# Side-chain changes in a minibinder against a phage head closure protein

Target, a phage head closure protein or one domain of it: MFRNNGNLTSQLNRKLELWRNVPSSEMNELGQYPIVETLIKTVWGGIIPQTGQLLSGRAADTTLSRTTHKIKVRYDSSILPSDWFVYGGSRYDILYILDPYLNHERLEIFCEVVV

Starting minibinder, 94 residues: SDELEREMVATVRALVARMERRGMLHIVAWLPDRARAFAALSEERQLAIVRRMVEAAGDRYDLQVLLEPDEDADEDEGGGGLRLLIMLRRRRNQ

The predicted pose of the binder on its target:
Amino acid sequence: MFRNNGNLTSQLNRKLELWRNVPSSEMNELGQYPIVETLIKTVWGGIIPQTGQLLSGRAADTTLSRTTHKIKVRYDSSILPSDWFVYGGSRYDILYILDPYLNHERLEIFCEVVV
Amino acid sequence: SDELEREMVATVRALVARMERRGMLHIVAWLPDRARAFAALSEERQLAIVRRMVEAAGDRYDLQVLLEPDEDADEDEGGGGLRLLIMLRRRRNQ
Repeated sequence: MFRNNGNLTSQLNRKLELWRNVPSSEMNELGQYPIVETLIKTVWGGIIPQTGQLLSGRAADTTLSRTTHKIKVRYDSSILPSDWFVYGGSRYDILYILDPYLNHERLEIFCEVVV
Repeated sequence: SDELEREMVATVRALVARMERRGMLHIVAWLPDRARAFAALSEERQLAIVRRMVEAAGDRYDLQVLLEPDEDADEDEGGGGLRLLIMLRRRRNQ
């Protein structure tokens, strides 16, 4: 089945979970507000393996996070760089967020998959 | 290609200054008018430019350059259907 690449809605065909580390609103037995991984919402999005030419100038830098996937969603200002997506049992950590042309139509979110 | 290098390095310096001023964790800059010129360079020259950009970004930031098809390109925009992205991210534990 061939997708219509010019139709944003048809590209956003996977139900993604958006997660965040959130301080608890309730104090625990030790008087602390623990940070809890929290499901914020679900969004429709596309998940696209990165196929573009990626260049980094540090050949020996083993600590550099690498873009592995691009996630497309409709524009959503509530998505934070510290969030991650979950789909199909895999976690996708957000590295960079792009609003193409700054037109608030969609976001392209460059992610690293955590296996 | 020297002119392109100078422009890309200057862009990195400006982006880093903005990130420091605003406390930003990441930024993506889009350079559509320069994508075809960068793509036409040899791989060796592309990497040399990126190394200069990494030097300009400093040890507090990770930098990646991405050259990819621009799905939204208007053929009259001069990017030749390509976009060139400069992506910076604040390094943790630095």

The site had three main parts. Target Gln53 and Leu55 offered a strand edge, which paired with the backbone of the binder's second strand and led into a loop carrying target Arg58. Target Leu64, Tyr96, Leu98 and Phe110 formed a hydrophobic surface, and target Lys70, Lys72, Arg106 and Glu108 a charged patch.

All structures, and all gains and losses in binding, were computed rather than measured. Each step changed the best design so far and was compared with it.

## Step 1: Q46R, A73E, R89E

In the binder's third helix, Gln46 hydrogen-bonded to target Gln53. Binder Ala73, in a loop, had no steady partner, and Arg89, in the third strand, lay against target Leu95 and Tyr96, bonding to the Leu95 backbone.

The changes were predicted to strengthen binding and were kept. The binder shifted, and its Glu89 hydrogen-bonded to both the side chain and backbone of target Thr63. Binder Arg46 retained the old bond and Glu73 remained free, so a carboxylate suited to threonine's donors was the likeliest explanation, though it was not tested alone.

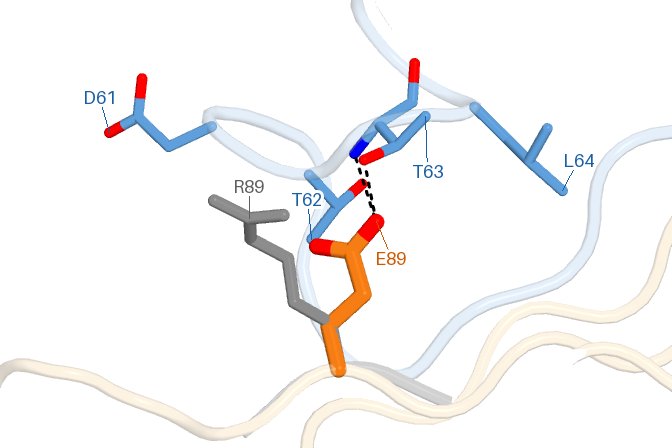
R89E beside target Thr62 and Thr63, with the old side chain gray, the new one orange and target residues blue. Each close-up shows one of several predicted models, with close polar atoms joined by dashes; only those that persist from model to model count as bonds in the text.

## Step 2: D72W, M87N

The binder's loop residue Asp72 formed a salt bridge with target Arg106, close to the like-charged Glu108. Binder Met87, in the third strand, rested on target Thr63, Leu64 and Tyr96.

This pair was predicted to weaken binding and was dropped. Binder Trp72 spread over target Ile48, Lys70, Lys72 and Glu108, while Asn87 reached only target Leu64. The lost salt bridge, or a short polar residue on a hydrophobic surface, may have outweighed the new packing.

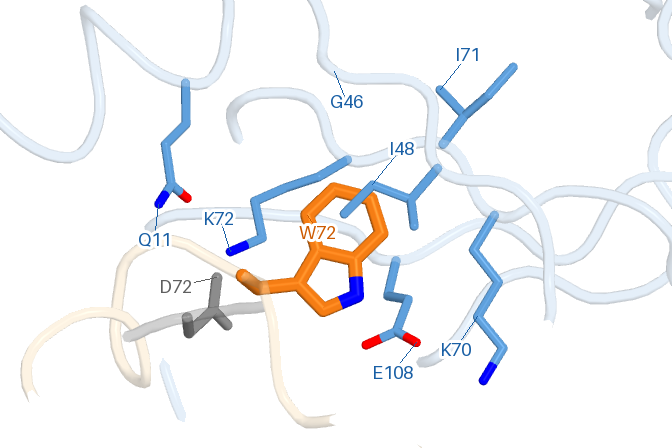
D72W among target Ile48, Lys70, Lys72 and Glu108.

## Step 3: H26R, A29P

In the binder's first strand, His26 leaned on target Tyr96, and Ala29 made no lasting contact.

Binding was predicted to strengthen, and both changes were carried forward. Binder Arg26 only grazed target Tyr96, but binder Leu25 and the Ile27 backbone now engaged it. Binder Pro29 settled on target Leu98 and Tyr101, as binder Val28 and Trp30 let go of that leucine. The strand probably found a better seat, with proline's ring suiting the nonpolar surface.

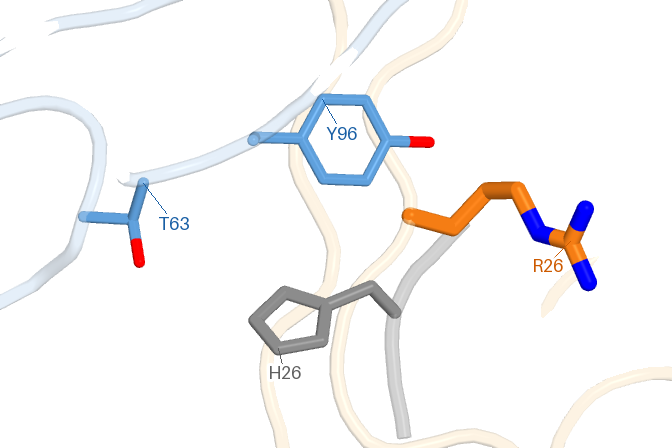
H26R near target Thr63 and Tyr96.

## Step 4: R83Y, M87V, R91Q

The binder's third-strand Arg83 paired with target Glu108, near the positive Lys70 and Arg106. Binder Met87 touched target Thr62 and Leu64, and its loop residue Arg91 lay against target Arg58.

The set was predicted to weaken binding greatly and was discarded. The binder could not be placed reliably, so no new contacts explained the result. Losing the salt bridge or methionine's reach may have cost more than relieving charge repulsion gained.

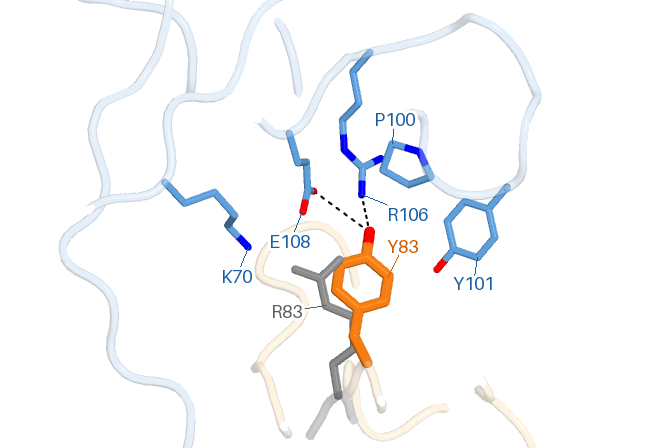
R83Y with target Lys70, Arg106 and Glu108.

## Step 5: L25I, P69Y, R91W

Binder Leu25 sat on target Thr63 and Tyr96. The binder's second-strand Pro69 brushed target Thr51, and its Arg91 met target Arg58.

A large predicted weakening of binding ruled these changes out. Binder Ile25 kept the same partners, Tyr69 found no steady one, and Trp91 covered target Arg58 and Ala59. These contacts did not account for the loss.

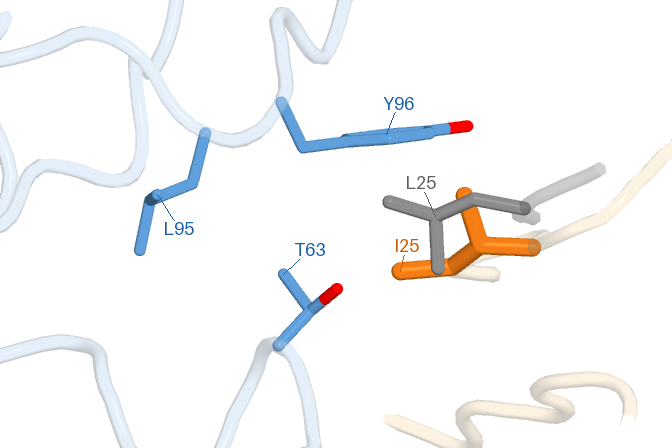
L25I beside target Thr63, Leu95 and Tyr96.

## Step 6: V54Q, D72H, L85Y

The binder's third-helix Val54 just reached target Gly57, and its Asp72 now only skimmed target Arg3, Gln11 and Lys72. Binder Leu85, in the third strand, rested on target Phe110.

Together the changes were predicted to strengthen binding, and they were kept. Binder Tyr85 lay on target Leu98 and Phe110 and hydrogen-bonded to target Lys70 and Glu108. Binder Gln54 packed against target Gly57 and Arg58, while His72 made only faint contact. Tyrosine plausibly suited this boundary, offering a ring to the hydrophobic surface and a hydroxyl to the charges, but the longer glutamine may also have helped.

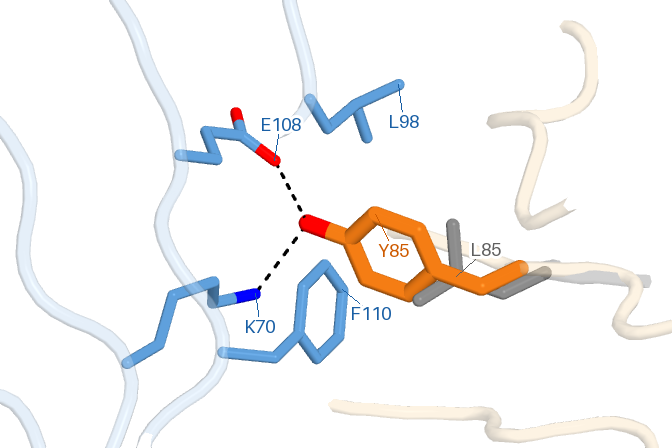
L85Y among target Lys70, Leu98, Glu108 and Phe110.

## Step 7: V50I, Q54H, M87P

From the binder's third helix, Val50 touched target Leu55 and Ser56, and Gln54 touched target Gly57 and Arg58. Binder Met87 met target Thr62 and Leu64.

Binding was predicted to weaken sharply, and the changes were dropped. Binder Ile50 lost target Leu55, His54 bonded to target Ser56 in place of its old partners, and Pro87 scarcely reached target Leu64. Proline lacks a backbone NH and may have disturbed the binder's sheet.

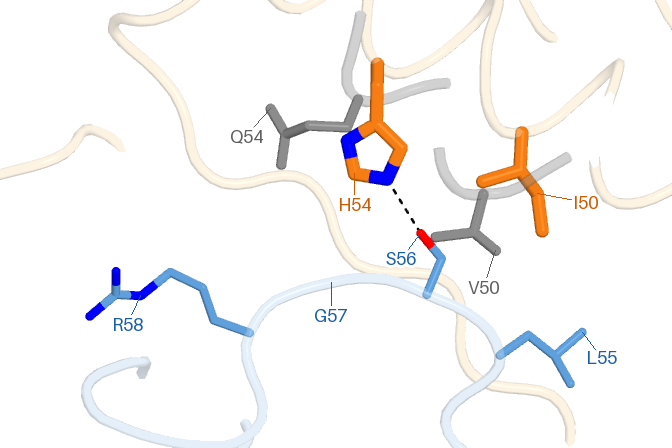
V50I and Q54H along target Leu55 to Arg58.

## Step 8: D62Y, L66N, L67T

All three positions lay in the binder's second strand. Asp62 formed a salt bridge with target Arg58, Leu66 nestled among target Gln50, Gly52, Leu54 and Leu64, and Leu67 paired backbones with target Gln53.

The combination was predicted to weaken binding severely and was not kept. No dependable bound arrangement emerged. Removing both a salt bridge and hydrophobic packing from the pairing strand was a plausible cause.

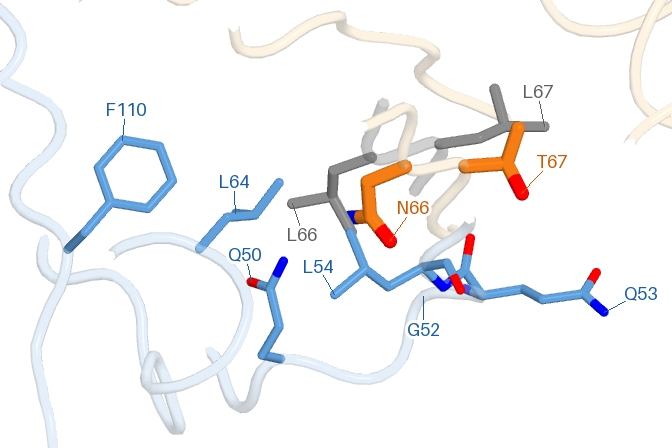
L66N and L67T with target Gln53, Leu54 and Leu64.

## Step 9: Q54V, H72D, E89R

These changes restored three starting residues. Binder Gln54 had touched target Gly57 and Arg58, His72 had grazed target Asn7 and Gln11, and Glu89 had bonded to target Thr63.

The reversal was predicted to weaken binding greatly and was rejected. Binder Asp72 gained a salt bridge to target Lys72, but Val54 lost target Arg58 and Arg89 lost the bonds to target Thr63. Those losses probably mattered more.

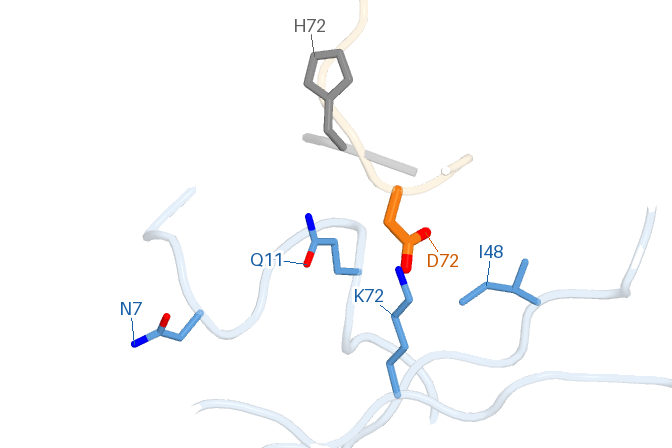
H72D near target Gln11, Ile48 and Lys72.

## Step 10: D62M, L67I, E68Q

In the binder's second strand, Asp62 and Glu68 formed salt bridges with target Arg58 and Lys70 respectively, while Leu67 paired with target Gln53.

Predicted binding weakened steeply, so the best design so far stood. Binder Ile67 preserved the backbone bond, Met62 touched target Asp61, and Gln68 hydrogen-bonded to target Gln50 and Lys70. Neutral contacts apparently could not replace the charge pairs.

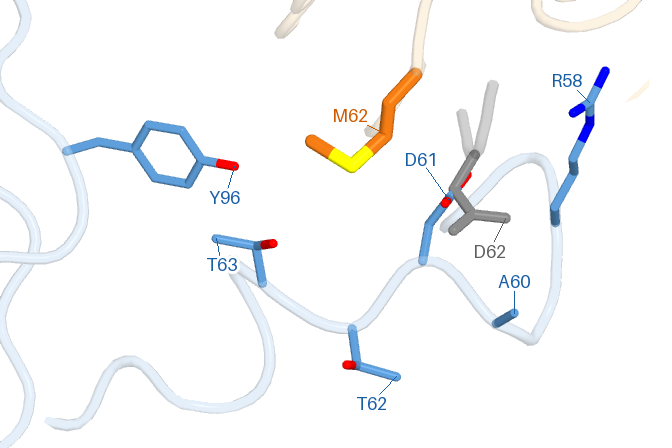
D62M beside target Arg58, Asp61 and Thr62.

## Step 11: Q54Y, E73S

Binder Gln54 lay against target Gly57 and Arg58. Binder Glu73 by now touched target Gln11 and bonded through its backbone to target Asn7.

The pair was predicted to weaken binding and was set aside. Binder Tyr54 reached only target Gly57, Ser73 had no steady partner, and the binder's Tyr61 backbone lost its bond to target Arg58. Loosening at either position could have been responsible.

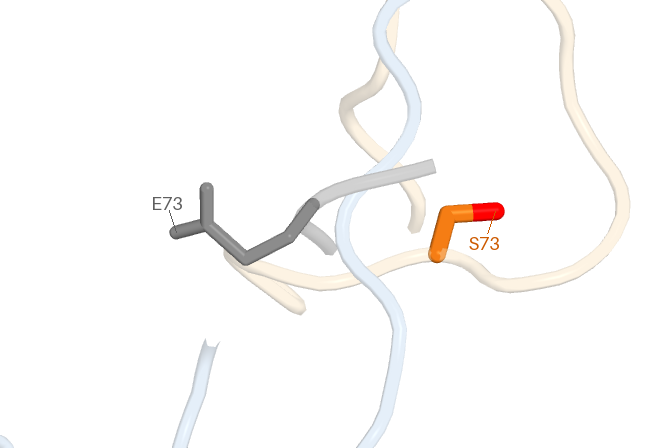
E73S, with no target residue near enough to draw.

## Step 12: H72R, E89N

Binder His72 lightly touched target Asn7 and Gln11, while Glu89 held target Thr62 and Thr63.

These changes were predicted to weaken binding drastically and were dropped. The binder's placement became uncertain. Asparagine, shorter and uncharged, may have failed to hold target Thr63, or arginine may have been repelled by the target's positive residues.

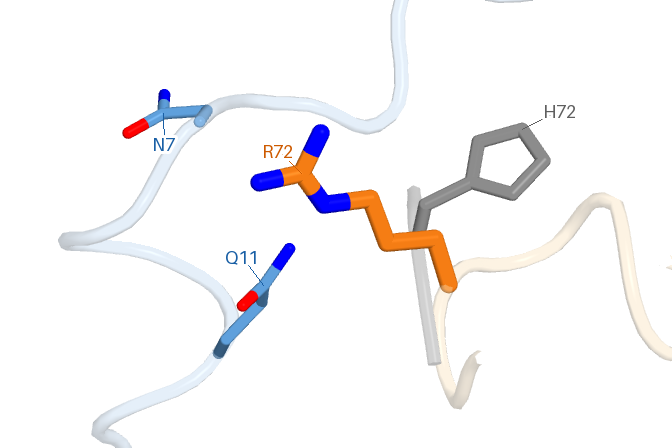
H72R with target Asn7 and Gln11.

## Step 13: L66V, D70L

Binder Leu66 contacted target Gln50, Gly52, Leu54 and Leu64, and the binder's loop residue Asp70 formed a salt bridge with target Lys72.

Binding was predicted to weaken, and neither change was kept. The binder's smaller Val66 no longer reached target Gln50, and Leu70 made no lasting contact. Reduced packing and the missing charge pair were both plausible causes.

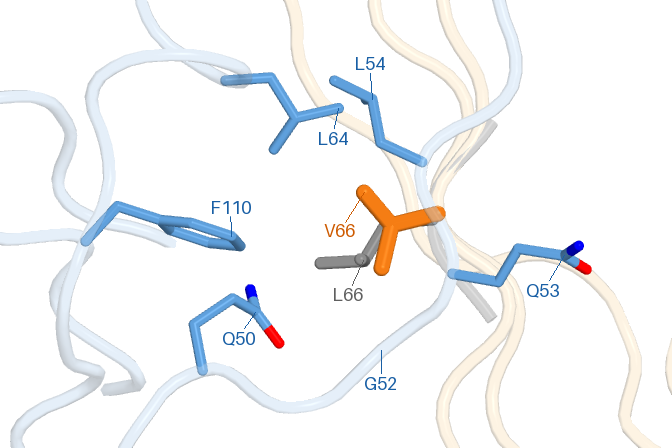
L66V among target Gln50, Gly52, Leu54 and Leu64.

## Step 14: L67Q, E68M, E89I

Binder Leu67 paired with target Gln53, Glu68 with target Lys70, and Glu89 with target Thr63.

The set was predicted to weaken binding and was discarded. Binder Gln67 kept the backbone bond. Met68 traded the salt bridge for packing against target Ile48, Gln50 and Lys70, and Ile89 touched only target Thr62. Nonpolar side chains seemed poor substitutes for the carboxylates.

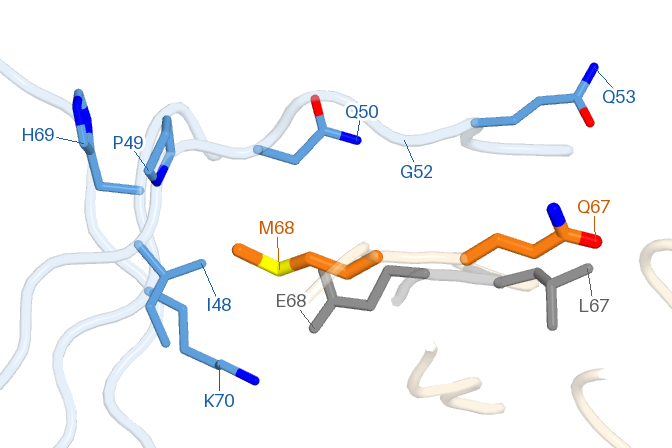
E68M and L67Q near target Ile48, Gln50, Gln53 and Lys70.

## Step 15: Q54A, D74E, E89R

Binder Gln54 met target Gly57 and Arg58, loop residue Asp74 brushed target Arg3, and Glu89 bonded to target Thr63.

With binding predicted to weaken, the best design so far stayed. Binder Ala54 lost target Arg58, Glu74 skimmed target Tyr101, and Arg89 only grazed target Ser65, Leu95 and Tyr96. The binder shifted and its Leu25 came away, perhaps because the anchor on target Thr63 was gone.

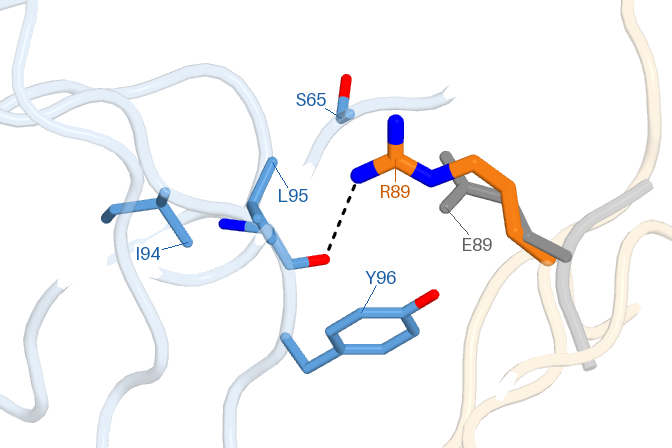
E89R near target Ser65, Leu95 and Tyr96.

## Step 16: V50Y, E89A

Binder Val50 rested on target Leu55 and Ser56, and Glu89 engaged target Thr62 and Thr63.

The pair was predicted to weaken binding greatly and was rejected. Binder Tyr50 added a bond to the target Gly57 backbone, but Ala89 had no steady contact, and binder Arg46, Gln54 and Tyr61 each lost an interaction. The bulky ring may have displaced its neighbours, compounding the loss of the carboxylate.

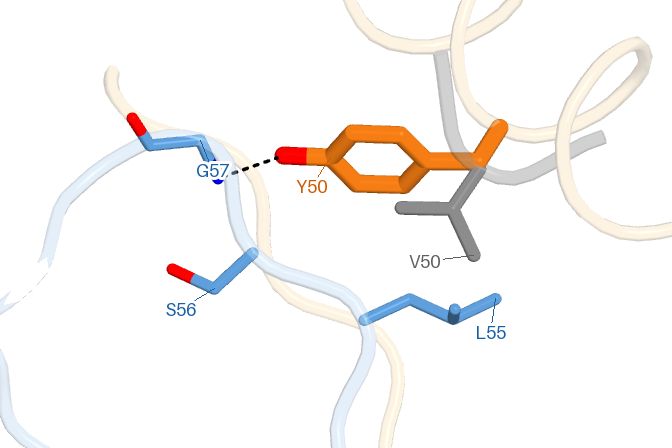
V50Y against target Leu55, Ser56 and Gly57.

## Step 17: I27V, H72D, E89R

The binder's first-strand Ile27 sat among target Leu64, Tyr96 and Phe110. Its His72 skimmed target Asn7 and Gln11, and Glu89 bonded to target Thr63.

Binding was predicted to weaken sharply, and the changes were dropped. The binder moved, leaving Val27 and Asp72 without steady partners and Arg89 on target Tyr96. Binder Leu25 and Pro29 also lost packing, suggesting that the first strand had lifted, though no single change could be blamed.

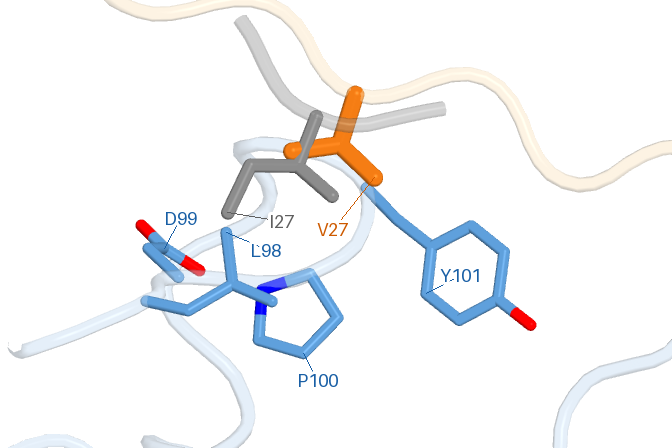
I27V with target Leu98, Pro100 and Tyr101.

## The best design

The best design overall came from step 6: SDELEREMVATVRALVARMERRGMLRIVPWLPDRARAFAALSEERRLAIVRRMQEAAGDRYDLQVLLEPDEHEDEDEGGGGLRLYIMLERRRNQ

It carried H26R, A29P, Q46R, V54Q, D72H, A73E, L85Y and R89E. Its interface was modelled confidently, and it was predicted to bind far more strongly than the starting design.

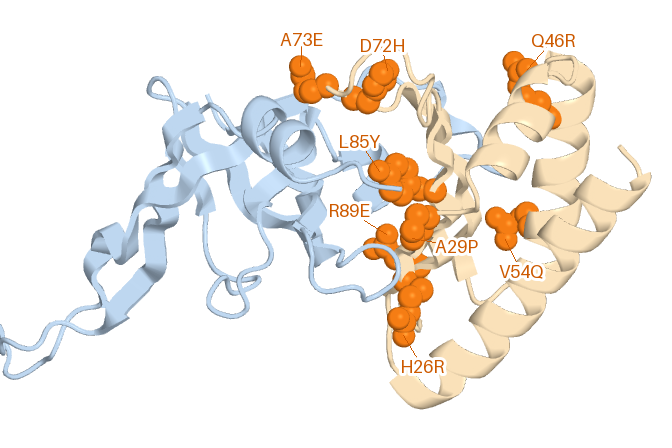
The final complex, with the target pale blue, the binder pale orange and side chains that differ from the start as orange spheres.

## What the target wanted from a binder

Because changes always came in groups, preferences at single positions remained inferences. The predictions favored backbone pairing of binder Val65 and Leu67 with target Leu55 and Gln53. Beside it, they favored nonpolar side chains on the hydrophobic surface, as at binder Leu25, Ile27, Pro29, Leu66 and Met87, and a ring with a polar tip, Tyr85, where that surface met target Lys70 and Glu108.

Around this core, they favored acids at binder positions 62, 68 and 70, facing target Arg58, Lys70 and Lys72, and arginine at 83, facing target Glu108. They also favored glutamate at 89 for target Thr63, a compact valine at 50, and glutamine at 54 to reach target Arg58.

The predictions argued against neutralizing those charges, enlarging binder Val50, or shortening binder Ile27, Leu66 or Met87. Every set that replaced binder Glu89 or Gln54 was predicted to weaken binding, even when it gained contacts elsewhere.